The starting design was a 66-residue minibinder modelled against the Aeromicrobium [ribosomal protein bS18]-alanine N-acetyltransferase. The structures and binding outcomes described here were all computed rather than measured.

Target sequence: MIRAATLTDLAVLTEIEAACFGDDAWTSSLVEAELSVATRSVLLSCDDAAVVGYGSIMVVDNVADLQRIAVLPEARRRCLGRDLLESLLSTAIERGAARILLDVAASNEAAMGLYAGFGFTTIARRRGYYANGSSALVMEKSLEKKS

Starting binder: MLILVYRAPNERIFEYTEGGTSYYLYEYKAKDGKIIEIDVKKSNFNFSEALRLFRELAFRYGLIPR

Structure prediction before any mutation:
């Protein structure tokens, strides 16, 4: 099940951040800001009442940015990550986005495979994005069906 | 070797080749002094397309000026 996040979900989202990102996890203050900012839409993925993932998009004008997506490893294997990503894309469309962008570590083959399966393509590379000096790939998907 | 092909107050674009592939490299100097560097393959973008993309990405990374 996918639902909108509220401030009452702050603790569980902070726990998911720690589990998924370790030292790169957002603090509870950053997660709280994401839940509060009007340009953001935050969705939760639930498996039988347990929150197993979340994602956030930002929409400005006609361009969306996938700010964060985090799914516990066991949820990814059960296609819950695909369902979450589908819902985030639908939300971006509802908010008027014609395109959506994301950053992904060049070493994250699983995530890149997921995004490629949804029609994202690499359009740029951000050099030195990570603390260890490695690059992020910038990927883009068109949300418009007609040209 | 980086070859400067565009300059503005907070922006520079270079051309370079690595491993037989040519790139546009964009550097943006943020207000806090951070340098943001992004490149694209020249085979995929002409200069005008690259410049538009670079400014869009700089905006999305939290740079304030429009």
């Amino acid at each position: 099940m996918i639902r909108a996040a509220t401030l009452t979900d702050l603790a569980v989202l902070t726990e998911i951040e720690a589990a998924c990102f370790g030292d790169d996890a957002w603090t509870s203050s950053l997660v709280e800001a994401e839940l509060s900012v009007a340009t953001r839409s935050v969705l939760l993925s639930c498996d039988d009442a347990a929150v197993v993932g979340y994602g956030s998009i930002m929409v400005v004008d006609n361009v969306a940015d996938l700010q964060r997506i985090a799914v516990l490893p066991e949820a990814r294997r059960r296609c819950l990550g695909r369902d979450l990503l589908e819902s985030l894309l639908s939300t971006a469309i509802e908010r008027g986005a014609a395109r959506i962008l994301l950053d992904v570590a060049a070493s994250n083959e699983a995530a890149m495979g997921l995004y490629a399966g949804f029609g994202f393509t690499t359009i740029a590379r951000r050099r030195g994005y990570y603390a260890n000096g490695s690059s992020a790939l910038v990927m883009e998907k068109s949300l418009e069906k007609k040209s | 070797m980086l070859i400067l092909v565009y300059r503005a107050p907070n922006e520079r674009i270079f051309e370079y080749t690595e491993g037989g592939t040519s790139y546009y490299l964009y550097e943006y100097k943020a207000k806090d002094g951070k340098i943001i560097e992004i490149d694209v393959k020249k085979s995929n973008f002409n200069f005008s397309e690259a410049l538009r993309l670079f400014r869009e990405l700089a905006f999305r990374y939290g740079l304030i000026p429009r």

The binder's fourth strand paired with a target strand, with backbone hydrogen bonds from binder E37 and D39 to target R127 and R125. Its helix lay alongside, where binder E56 formed a salt bridge with target R99 and binder Y61 hydrogen-bonded to target D103. Each mutant was compared with the reference, the best design up to that point. Swaps always refer to binder residues.

## Mutant 1

Y16L+Y23I+F59Y+R60Q was likely a major setback. Strand residue Y16 had hydrogen-bonded to target R125, which leucine cannot do, and helix residue R60 had rested against target V63. The mutant could not be placed reliably, so its contacts were unknown.

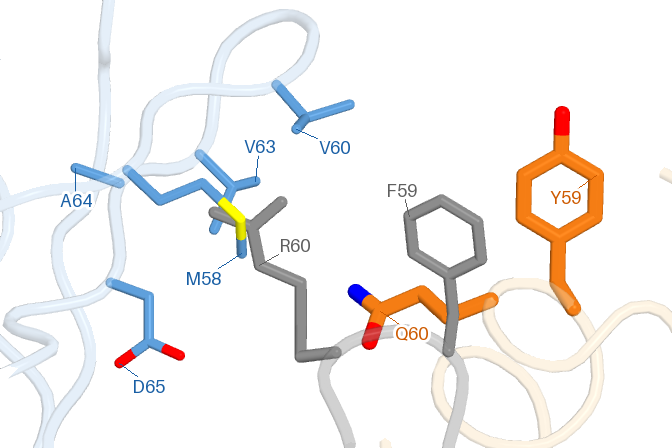
R60Q and F59Y overlaid on the reference pose near target V60, V63 and D65, with old side chains gray, new ones orange and target residues blue. Here and below, any dashes link polar atoms that lie close in one sampled model; the text follows the consensus of the predictions, so the two can differ.

## Mutant 2

F59W produced much looser predicted binding than the reference. Helix residue F59 had made no lasting target contact, yet with tryptophan the docking became uncertain. The larger ring may have been hard to accommodate, but the contacts offered no explanation.

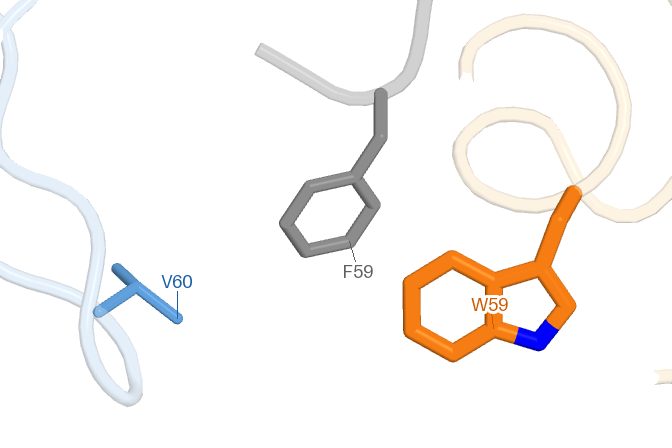
F59W overlaid on the reference pose beside target V60.

## Mutant 3

The binder with E56D+R60Y was a weaker predicted hit, with no dependable pose. The shorter aspartate may have fallen short of target R99, while tyrosine removed a positive charge from the same helix.

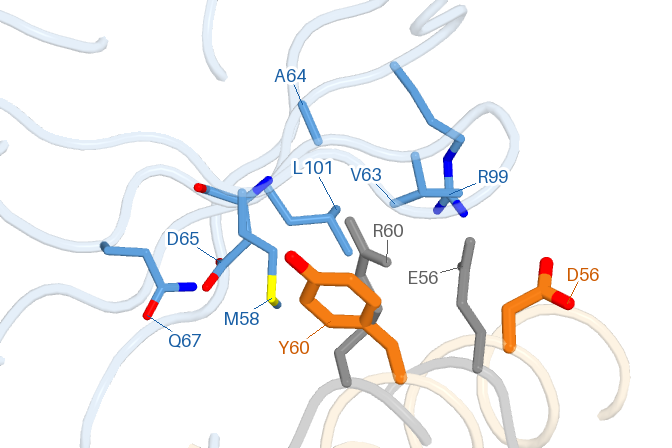
R60Y and E56D near target V63, D65 and R99.

## Mutant 4

K34R+D39E was likely beneficial for binding and became the reference. Both swaps lay on the fourth strand. D39 had formed a salt bridge with target R125, whereas the longer E39 reached both R125 and R127 and kept the backbone pairing. Binder R34 remained near the like-charged target R126, and binder Y16 lost its hydrogen bond. Glutamate's reach was a plausible cause of the gain, although it was not tested alone.

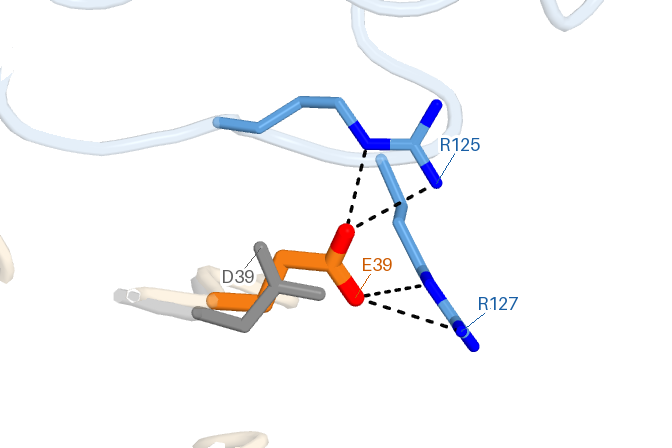
D39E with target R125 and R127.

## Mutant 5

In predicted binding, the R60Q variant was impaired. In the new reference, binder R60 lay against target L101 and formed a salt bridge with target D65. Neutral glutamine only grazed target M58, V63 and D65. Losing the charge pair probably outweighed a new salt bridge between binder E37 and target R127.

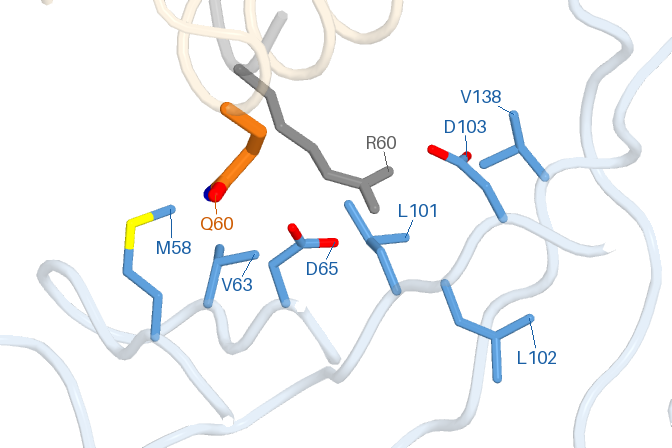
R60Q near target M58, V63, D65 and L101.

## Mutant 6

E56Q+R60F+Y61H+R66V was likely a severe setback, and no convincing complex emerged. The swaps removed the charges that had paired with target R99 and D65, along with the tyrosine that had bonded to target D103. Their separate costs were unresolved.

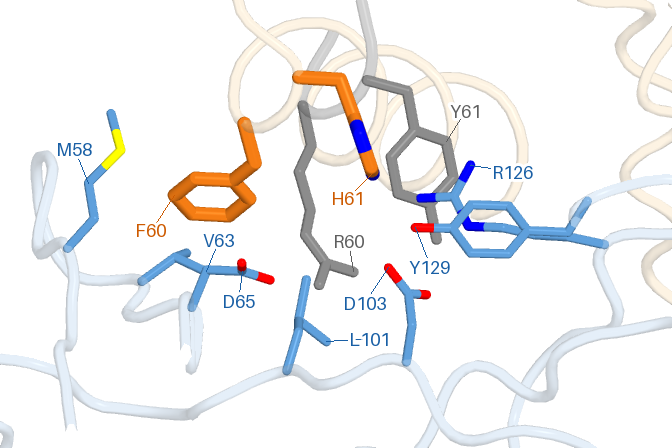
R60F and Y61H near target D65, D103 and R126.

## Mutant 7

L25F+E37L+L57F+R66K gave far looser predicted binding and an uncertain placement. Binder L25 and E37 had flanked target R127, and helix residue L57 had touched target V138. Bulkier rings may have crowded these sites, and leucine at 37 offered the arginine no countercharge.

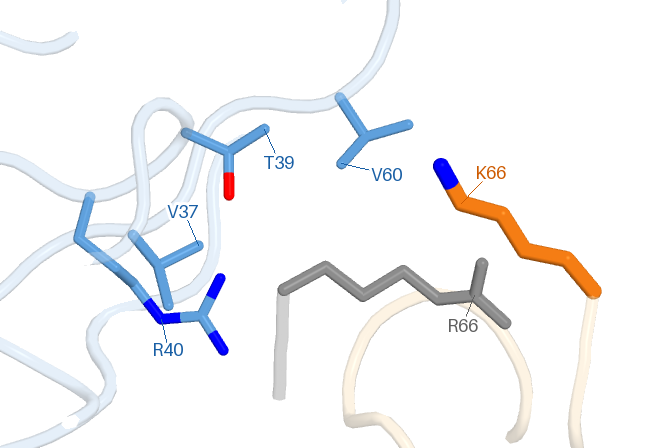
R66K overlaid on the reference pose near target R40 and V60.

## Mutant 8

The binder with E56Q+R60H was a weaker predicted hit. Binder H60 still contacted target L101 and hydrogen-bonded to D65, but the salt bridge was gone, and binder Q56 only brushed target R99. Polar side chains appeared to be poor substitutes for these charges.

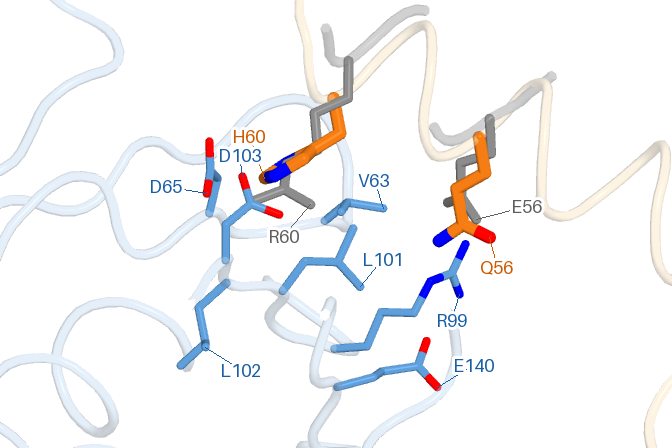
R60H and E56Q near target D65, R99 and L101.

## Mutant 9

I64K was likely highly beneficial for binding and was carried forward. Isoleucine, in the loop after the helix, had made no persistent target contact. Lysine formed a salt bridge with target D103, and this added charge pair probably drove the gain. Binder Y61 shifted from target D103 and R126 to Y129, binder L63 met target M58, and binder E37 gained a salt bridge with target R127.

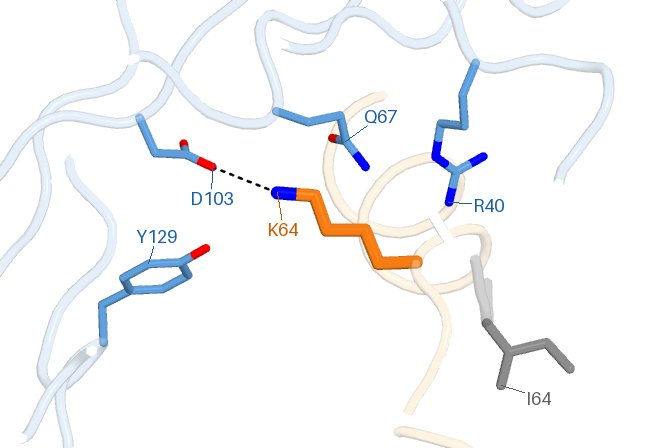
I64K with target R40, Q67, D103 and Y129.

## Mutant 10

In predicted binding, the Y16V+E37S+R60E+K64D variant was severely impaired, and its pose was unreliable. Binder R60 and K64 had paired with target D65 and D103, so acids at these positions would be expected to repel them. Serine at 37 also removed a charge partner for target R127.

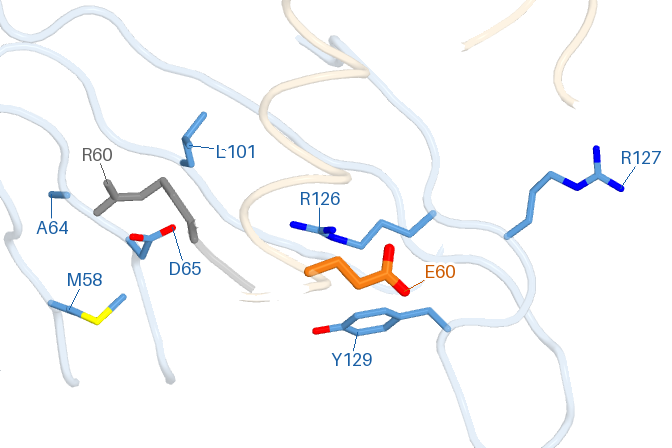
R60E overlaid on the reference pose near target M58, D65 and L101.

## Mutant 11

K41E was likely a setback. Neither side chain at this fourth-strand position held a target contact. Binder E37 lost its salt bridge and binder Y61 returned from target Y129 to D103 and R126, which suggested an indirect effect of unclear origin.

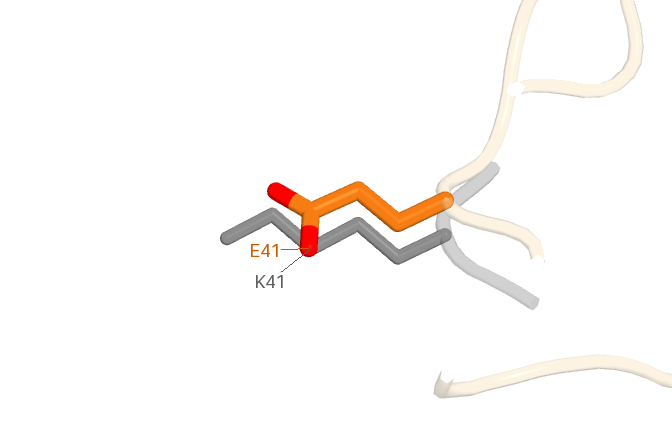
K41E, with no target residue close enough to be drawn.

## Mutant 12

K29R+K41E produced looser predicted binding than the reference. Both strand positions stayed clear of the target. Binder Y61 again left target Y129, and binder F45 lost contact with target I123. The conservative K29R swap did not rescue K41E.

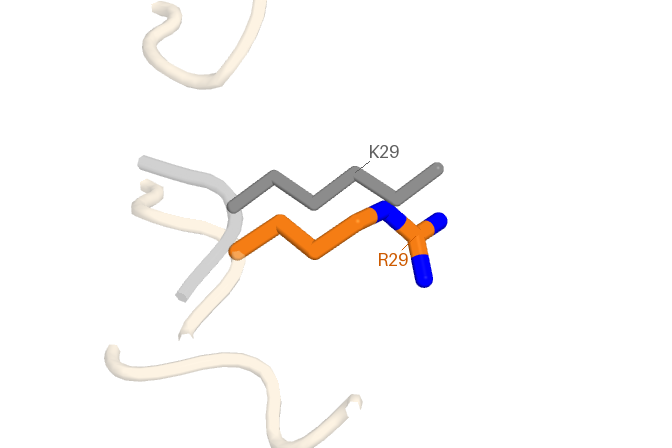
K29R, with no target residue near enough to be shown.

## Mutant 13

The binder with L2R+I36L+N44Q+F59R was a stronger predicted hit and became the reference. None of the original residues had steadily engaged the target, nor did R2 or L36. The longer Q44 reached from its loop to hydrogen-bond with the backbone of target T122, and helix residue R59 formed a salt bridge with target D61. Binder R34 also bonded to the backbone of target Y129. Any of these contacts could have contributed.

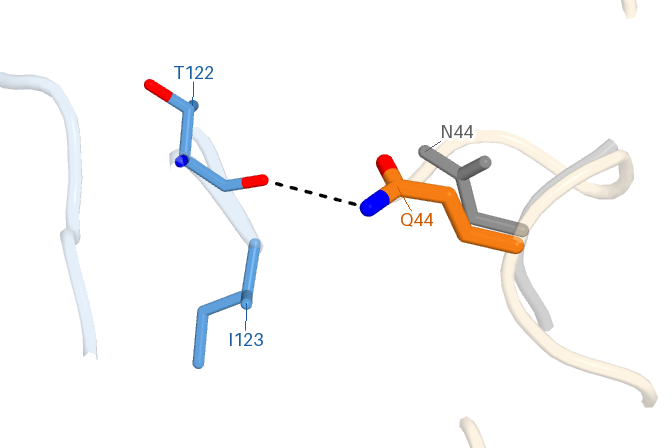
N44Q beside target T122 and I123.

## Mutant 14

E37Q+V40I+Q44R+L57M was likely very detrimental to binding. Binder Q37 kept its backbone pairing with target R127 but lost the salt bridge. Binder I40, R44 and M57 preserved the contacts with target A124, T122 and V138, respectively. Elsewhere, binder R34 and Y61 disengaged from target Y129, and binder L63 from target M58. The missing charge may have been only part of the cost.

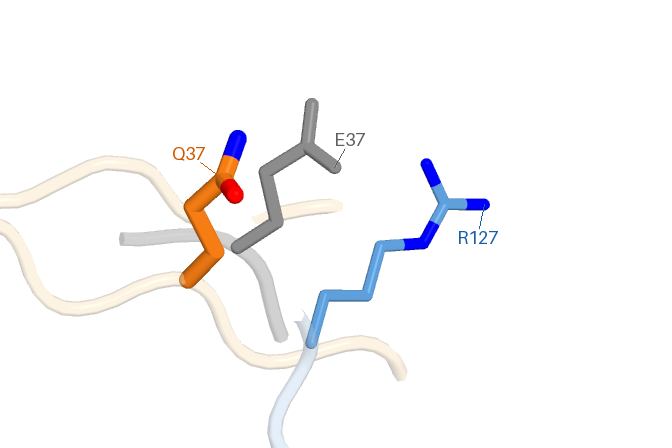
E37Q beside target R127.

## Mutant 15

In predicted binding, the Y16V+S22P+R59Y+R66Q variant was greatly impaired. Tyrosine at 59 gave up the salt bridge with target D61, and none of the new side chains held onto the target. The salt bridge of binder E37 and the contacts with target Y129 also disappeared. Proline may additionally have distorted the binder's third strand.

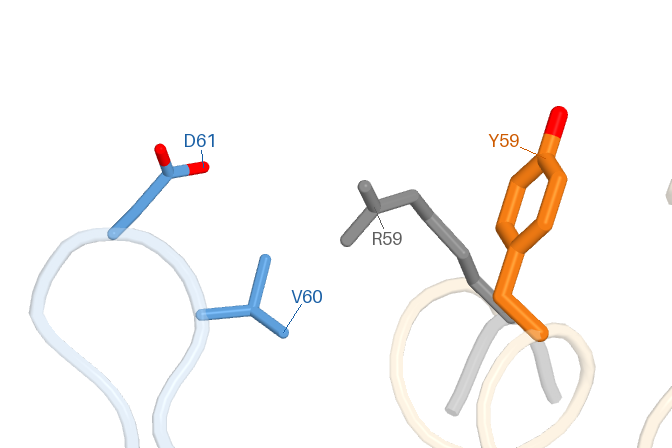
R59Y near target V60 and D61.

## Mutant 16

L25I+I38V+L53K+E56Q was likely a large setback, with no trustworthy docking. Binder L25 had lain against target R127, while I38 had only skimmed the target strand. On the helix, L53K put a charge where leucine had covered hydrophobic target I123, and E56Q removed the acid facing target R99. Either helix swap could plausibly have weakened the interface.

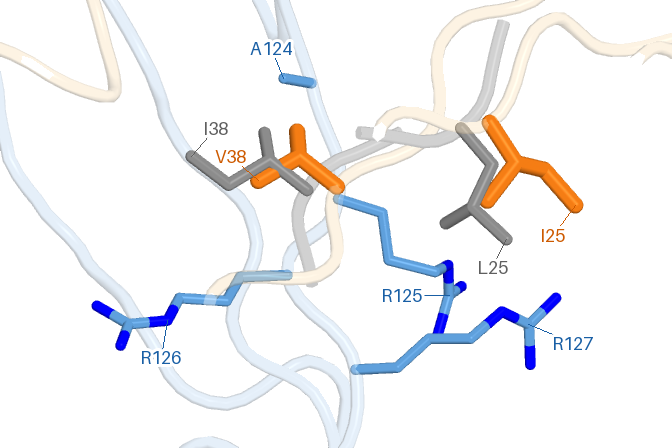
I38V and L25I near target A124, R125, R126 and R127.

## Final design

Mutant 13 was the best design overall, carrying L2R+K34R+I36L+D39E+N44Q+F59R+I64K. Its interface was modelled with confidence, and its predicted binding far surpassed that of the starting design.

Final binder: MRILVYRAPNERIFEYTEGGTSYYLYEYKAKDGRILEIEVKKSQFNFSEALRLFRELARRYGLKPR

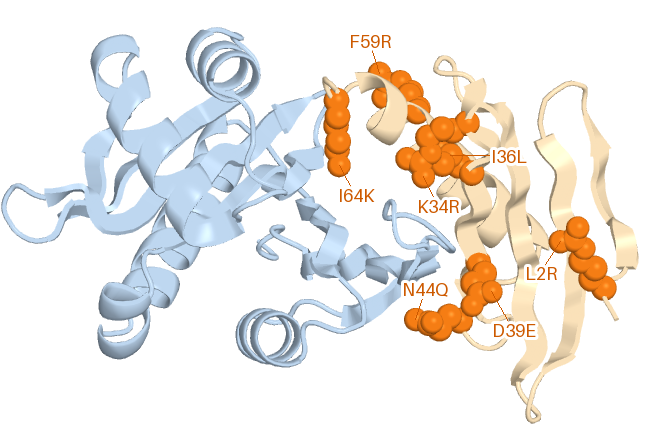
The final complex, with the target pale blue, the binder pale orange and side chains that differ from the start as orange spheres.

## What the target favored

The predictions favored a binder strand paired with target R125 and R127, with glutamates at binder positions 37 and 39 to complement those arginines. Along the helix and following loop, they favored binder E56 opposite target R99, and basic R59, R60 and K64 opposite target D61, D65 and D103. Single swaps supported R60 and K64 most directly.

The favored design also kept hydrophobic binder F45 and L53 against target I123, and binder V40, L57 and L63 against target A124, V138 and M58. Binder L25 lay beside target R127, Q44 bonded to the backbone of target T122, and R34 and Y61 engaged target Y129.

The predictions disfavored tryptophan at binder position 59, glutamine at 60 and, despite its lack of direct contact, glutamate at 41. Mutants that neutralized or reversed the paired charges consistently fared worse, although most carried other swaps as well.